Q: A loop proline on this target, a NUDIX hydrolase from Actinomycetes, is surrounded by side chains from both helices of a 66-residue minibinder.

The target sequence is: MPVRPIVDVMVILERNGHILLAERKDTGYADGMLNLPSGKVDHDRENVTQAAAREVLEEVGVRVDAAALRHVHVMNYLNPEGEQRIGWFFAVTHWDGEPYNAEPHKCAGISWHRPEELPDNTVPYNALGIGHALKGEPFSVHGWKPEEGHPIPFRE

The binder starts as: RKPTPGEIAEAEAISRPMTAKLIAHKARYKRLYGGGLLTPEEARLSRSMIRYLEVSLGERARRAAQ

This is the structural model for those sequences.
């Protein structure tokens, strides 16, 4: 049986040297922390760029042309709970509309941040991908156990 | 009604393997952060991971208390 990792899409909306983050509220996962507009790919109806555009519209209310999304990083992430994920990171500089909190029941608000100086309460999965994207690095692996094969992500 | 301390202890025992795993992850990242040789980016990412683990542990504790 093949392994079936979770496929995620994350979108970096870029404006004036800042990127958009949303604070999680009442979701039961990383509540109080900031993350990118993001979500799982719905494999029966969409590809990764379509999923990325959909999540942006649902979460922050702006329309992004899927063809305008730039792939900036892909990560094979093993989260602390032991779930394997494939994270697709896209960036975009143009969209229709002004971003707002379109999901107030599970988002406390949105805010603009310098990607070089992310708050400490940024979800690590997202913070890692943003950092790699800033460095122009196309691929990474993170979170794999260091029992001989995978060191702690930053150092040996 | 709020659960008794005994009910809390039973719920924690049932969820203990994942809780222990997350505690071990947190201890590992705290050692890295306390080692003092991280770049500013590495330190920030380590603090982000510690915060994530604290939030996850808090959620599991609240779930166990219900």

How do they meet?

A: The structures and binding effects here all come from computer prediction, with nothing measured. That proline is target Pro80. Binder helix 2 supplies most of the interface, lying across target Ala30, Met33, Pro124 and Ala127 and forming salt bridges with Asp120 and Lys135.

Q: Binder Arg28, in helix 1, sits near the like charge of target Lys145. What does R28Q do?

A: It ranks about the same, so the parent sequence, the best design so far, stays. Glutamine only grazes target Glu147 and Pro151. Any repulsion it relieves is probably minor.

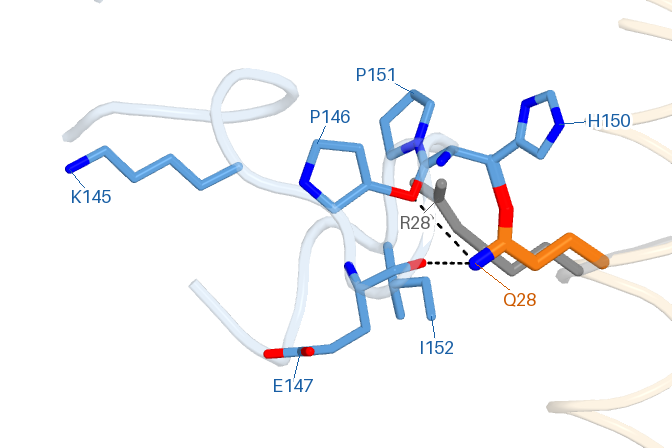
R28Q, with the old side chain gray, the new one orange, and target residues including Lys145, Glu147 and Pro151 blue. Only one of the repeated predictions is pictured each time, with dashes for its possible hydrogen bonds; some don't hold up in repeat predictions, and the text doesn't count them.

Q: Binder Glu42, in helix 2, rests against target Phe154 and pairs with Arg155. How does E42W fare?

A: It ranks far worse and is dropped. No reliable placement of the binder emerges, so there are no new contacts to explain the loss.

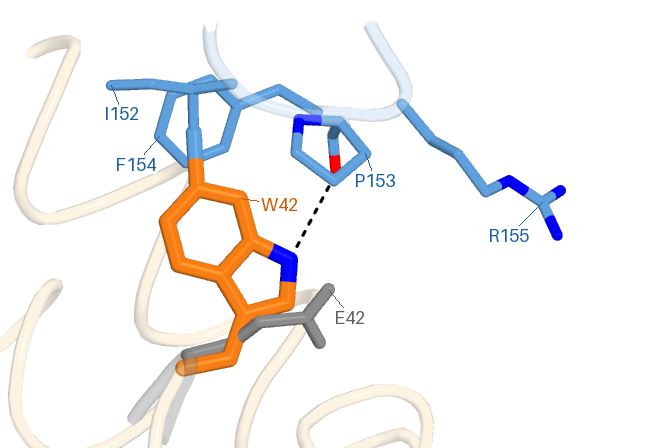
E42W beside target Ile152, Pro153, Phe154 and Arg155.

Q: And R51I, where the helix 2 arginine lies against target Met33?

A: Computed binding goes up, and R51I enters the parent sequence. Isoleucine touches target Met33 and Asp120, while binder Leu22 gains contact with target Glu81, and binder Leu38 with target Phe154. A compact hydrophobic side chain probably suits the methionine better than a long, charged one.

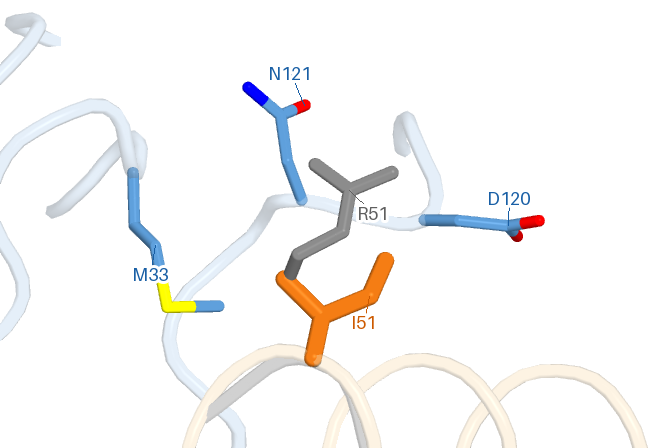
R51I among target Met33, Asp120 and Asn121.

Q: Binder Arg28 now has no lasting partner. What about R28Y?

A: The ranking hardly moves, and arginine stays. Tyrosine meets target Pro153 while binder Leu38 loses target Phe154, possibly an even trade.

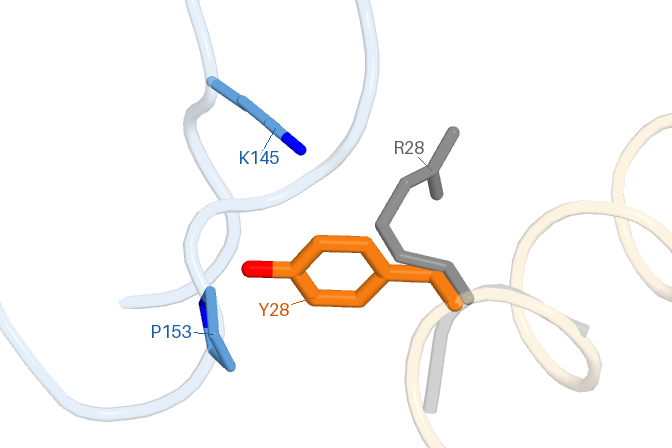
R28Y near target Lys145 and Pro153.

Q: In helix 2, binder Arg47 leans on target Asp120 and forms a salt bridge with it. What happens with R47K?

A: The modelled interaction is about as strong, and the mutation is not kept. Lysine preserves both packing and salt bridge, so either positive side chain seems to serve.

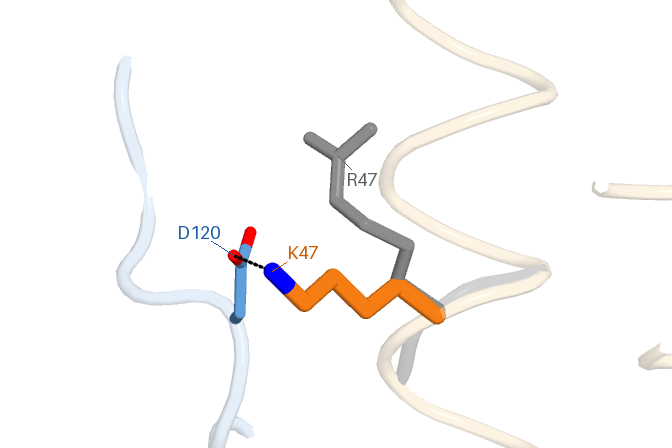
R47K next to target Asp120.

Q: What does T39S do, at a binder loop threonine with no persistent target contact?

A: It performs much like the parent sequence, which stands. Serine finds no partner either, so the missing methyl group probably matters little.

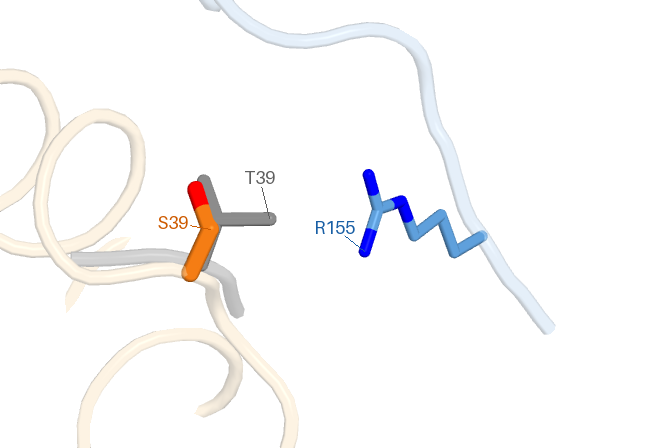
T39S with target Arg155.

Q: Binder Ile51 touches target Met33 and Asp120. How does I51V compare?

A: Computed binding holds level, and isoleucine stays. Valine keeps target Met33 and touches Asn121 in place of Asp120, suggesting that either branched hydrophobic residue fits.

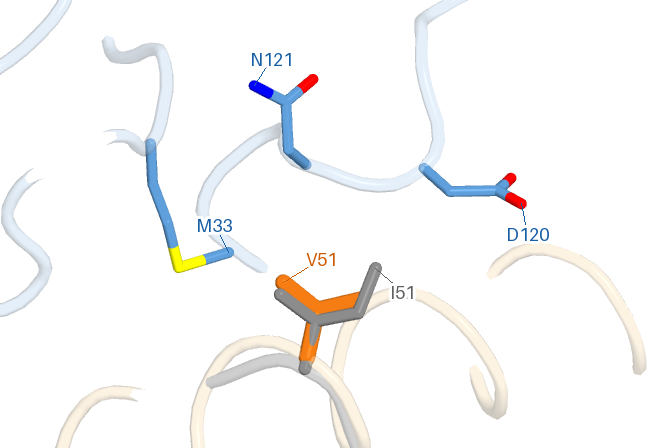
I51V beside target Met33, Asp120 and Asn121.

Q: Binder Glu42 now touches only target Phe154. What comes of E42G?

A: It underperforms badly in silico and is discarded. The binder's position becomes uncertain. Glycine may loosen helix 2, but tryptophan also fares poorly here, so something about glutamate itself may matter.

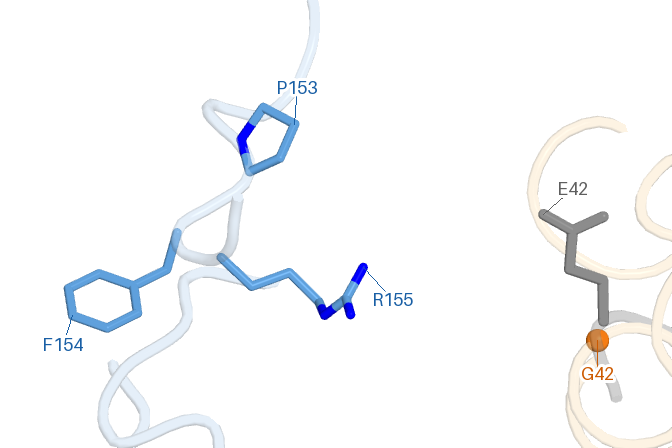
E42G near target Pro153, Phe154 and Arg155.

Q: Binder Lys21, in helix 1, just brushes target Pro80, Glu81 and Gly82. What about K21S?

A: The design ranks alongside the parent sequence and is not adopted. Serine hydrogen-bonds to the backbone of target Pro80, which may merely replace a bond to water.

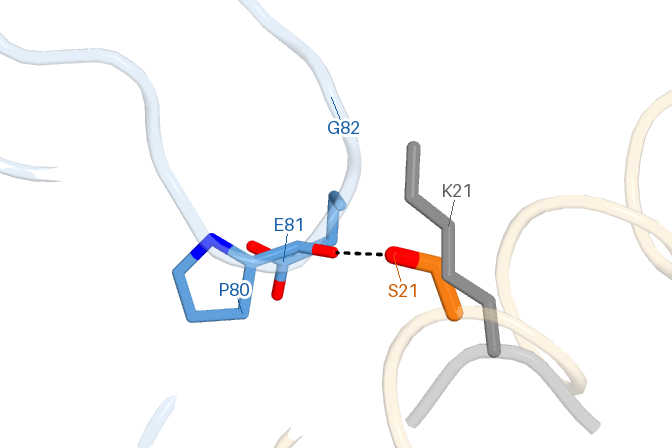
K21S beside target Pro80, Glu81 and Gly82.

Q: And L38Q, at the binder loop leucine lying against target Phe154?

A: Predicted binding is essentially unchanged, so leucine remains. Glutamine has no regular partner, binder Glu42 also loses target Phe154, and binder Arg28 picks up target Gly149. Packing on that phenylalanine looks dispensable, so it does not explain the sensitivity of Glu42.

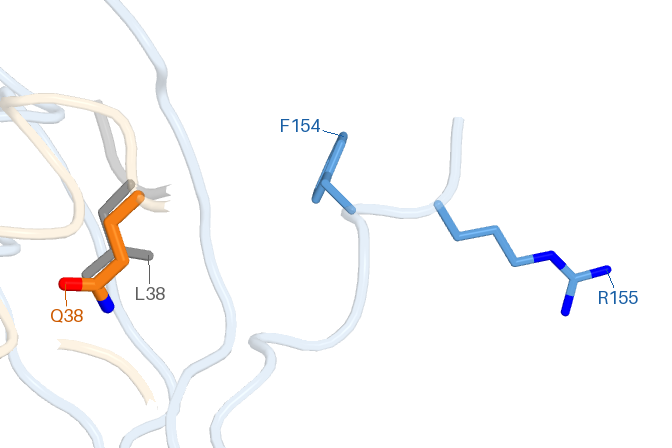
L38Q with target Phe154 and Arg155.

Q: Binder Leu22, in helix 1, touches target Pro80 and Glu81. In helix 2, Ser48 hydrogen-bonds to the target Asp120 backbone, while binder Tyr52 nestles among target Tyr29, Ala30, Met33, Pro80 and Pro124 and hydrogen-bonds to Glu81. What does L22Y+S48M+Y52H do?

A: It is predicted to destabilize the complex, and none of it is kept. Tyr22 has no lasting contact. Met48 exchanges the hydrogen bond for packing against target Leu118, Asp120, Thr122 and Ala127. His52 bonds to target Tyr29 but loses Ala30 and Glu81. Losing the original hydrogen bonds may hurt, though other contacts rearrange too and no single mutation can be blamed.

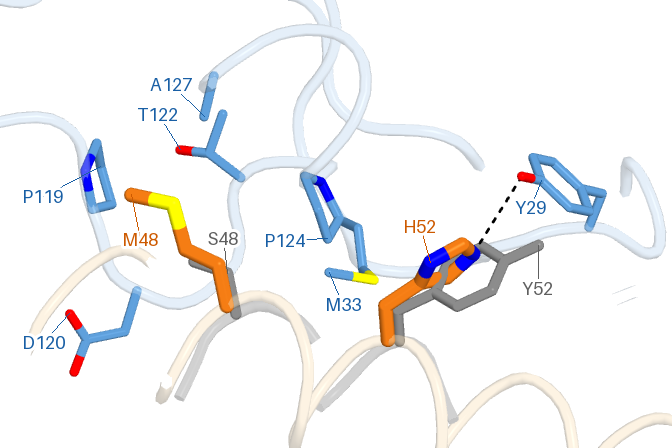
Y52H and S48M with target residues including Tyr29, Met33, Asp120 and Pro124.

Q: What about S48N alone, at the serine bonded to the target Asp120 backbone?

A: It ranks about equally, and serine stays. Asparagine bonds to the backbone of target Pro119, Asp120 and Thr122 and touches Pro124. Binder Glu59 gains contacts around target Ala30, while binder Leu38 and Glu42 lose target Phe154. Either small polar residue seems able to satisfy this stretch of backbone.

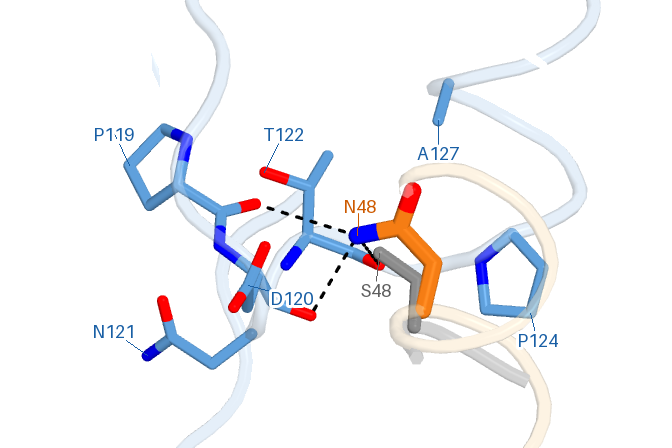
S48N among target residues including Pro119, Asp120, Thr122 and Pro124.

Q: Binder Leu37, in the loop, has no consistent target contact in the parent sequence. How does L37K do?

A: It outperforms in silico and is carried forward with R51I. Lysine has no steady partner either, but the binder shifts. Its Ile14 reaches target Glu81, and its Met18 and Lys21 settle on target Pro80, while its Leu22 and His25 let go of that loop. The effect seems indirect, and the contacts do not show what causes the shift.

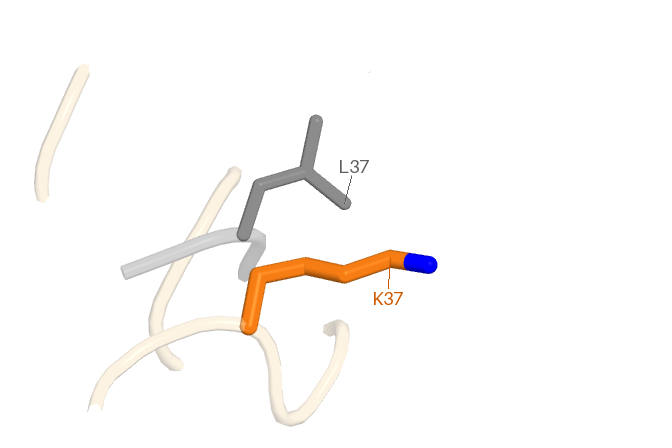
L37K, with no target residue near enough to draw.

Q: Binder Leu32, in helix 1, has no stable contact. In helix 2, Arg47 pairs with target Asp120, and binder Arg63 bonds to the target Gly28 backbone. What follows from L32F+R47S+R63Q?

A: The modelled interaction gets much weaker, and the parent sequence stands. None of the new residues engages the target steadily, and the binder moves. The lost salt bridge and backbone bond are plausible causes, but the mutations' effects cannot be separated.

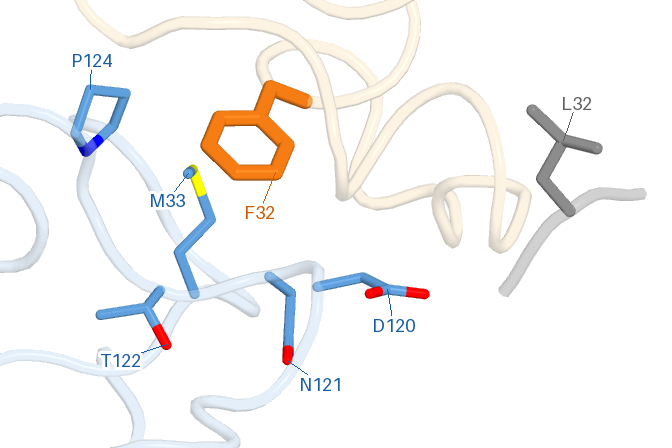
L32F, with the old binder laid onto the new pose and target residues including Met33, Asp120 and Pro124.

Q: And L32V+E41K+I51L? Binder Leu32 lacks a partner, Glu41 in helix 2 forms a salt bridge with target Lys135, and binder Ile51 touches target Met33 and Asp120.

A: Computed binding goes down sharply, so the design is set aside. Val32 and Lys41 make no lasting contact, Leu51 touches target Met33 and Asn121, and binder Ser48 loses a bond to the target Thr122 backbone. Reversing the charge opposite a lysine is a likely culprit, although no design tests it alone.

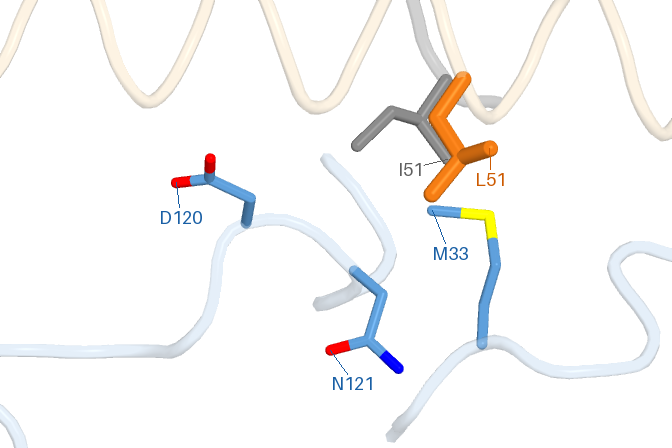
I51L beside target Met33, Asp120 and Asn121.

Q: In binder helix 1, Ala11 and Pro17 have no regular contacts, and Lys21 rests on target Pro80. What does A11S+P17D+K21M do?

A: It is predicted to stabilize the complex, and all three mutations join the parent sequence. Ser11 and Asp17 have no target partners, Met21 keeps target Pro80, and binder Glu42 loses a contact with target Ile152. Removing a proline may steady the helix, and methionine may suit the target's nonpolar ring, but the credit belongs to the set.

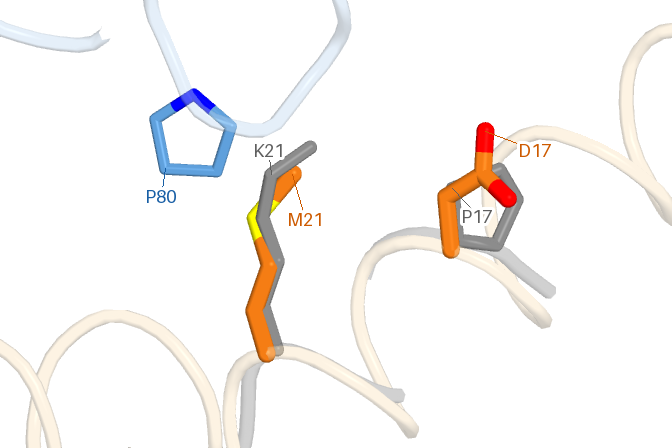
K21M and P17D with target Pro80.

Q: Binder Tyr52 sits among target Ala30, Met33, Pro80 and Pro124 and hydrogen-bonds to Glu81. How does Y52I fare?

A: It ranks worse, and tyrosine stays. Isoleucine keeps target Ala30, Met33 and Pro124 but loses Pro80 and Glu81. A new salt bridge from binder Arg60 to target Glu81 does not make up the difference. Tyrosine's reach and hydroxyl probably matter, since histidine also misses that glutamate.

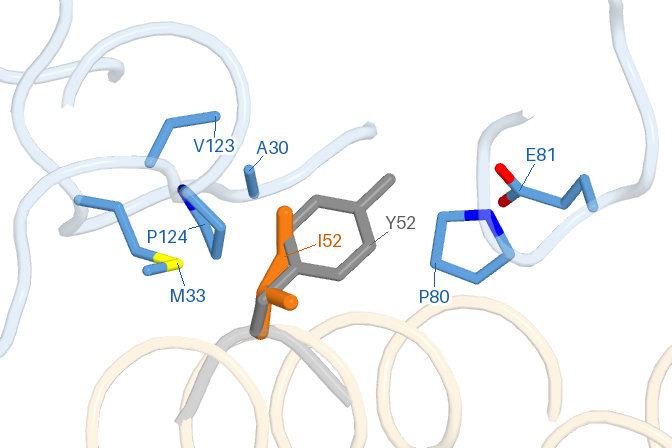
Y52I among target Ala30, Met33, Pro80, Glu81, Val123 and Pro124.

Q: Binder Ser56, in helix 2, only skims target Glu81. What about S56F?

A: The modelled interaction gets weaker, so serine is retained. Phenylalanine presses against target Tyr29 and Glu81. Its ring may crowd the site or shield the carboxylate from water without offering a hydrogen bond.

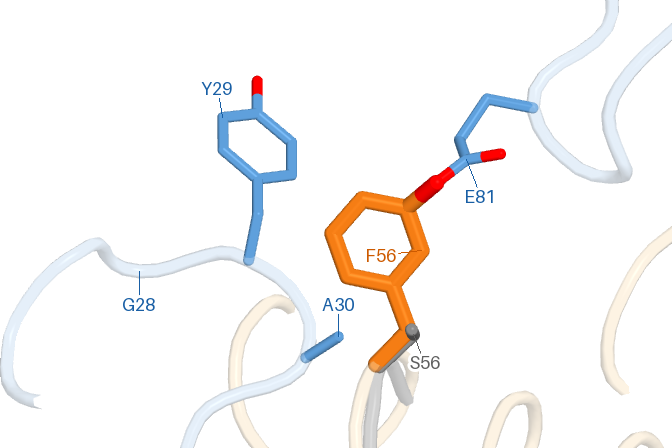
S56F near target Gly28, Tyr29, Ala30 and Glu81.

Q: Which design ranks best overall?

A: It is A11S+P17D+K21M+L37K+R51I, which ranks far better than the start and has a confidently predicted interface.

Its sequence is: RKPTPGEIAESEAISRDMTAMLIAHKARYKRLYGGGKLTPEEARLSRSMIIYLEVSLGERARRAAQ

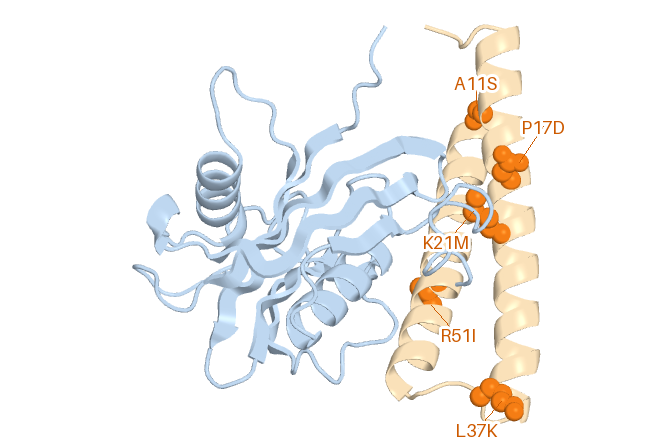
The final complex, with the target pale blue, the binder pale orange and side chains that differ from the start as orange spheres.

Q: What does this target want from a binder?

A: The predictions favor a helix with a hydrophobic face and polar anchors. Tyrosine at binder position 52 spans target Met33, Pro80 and Pro124 and bonds to Glu81. Position 51 suits isoleucine or valine, and 48 a small hydrogen-bonding residue, serine or asparagine. Binder Leu45, Met49 and Leu53 add packing, though none is varied, and Ile14, Met18 and Met21 of helix 1 cover target Pro80 and Glu81.

Around that core, the favored designs keep binder Glu41 opposite target Lys135, a positive residue at 47 opposite target Asp120, and binder Arg63 on the target Gly28 backbone, although the cost of losing these shows only in combined mutations. They also keep binder Glu42 and Lys37, for reasons the contacts leave open. The predictions argue against tryptophan or glycine at 42, arginine at 51, a shorter side chain at 52 and a bulky ring at 56.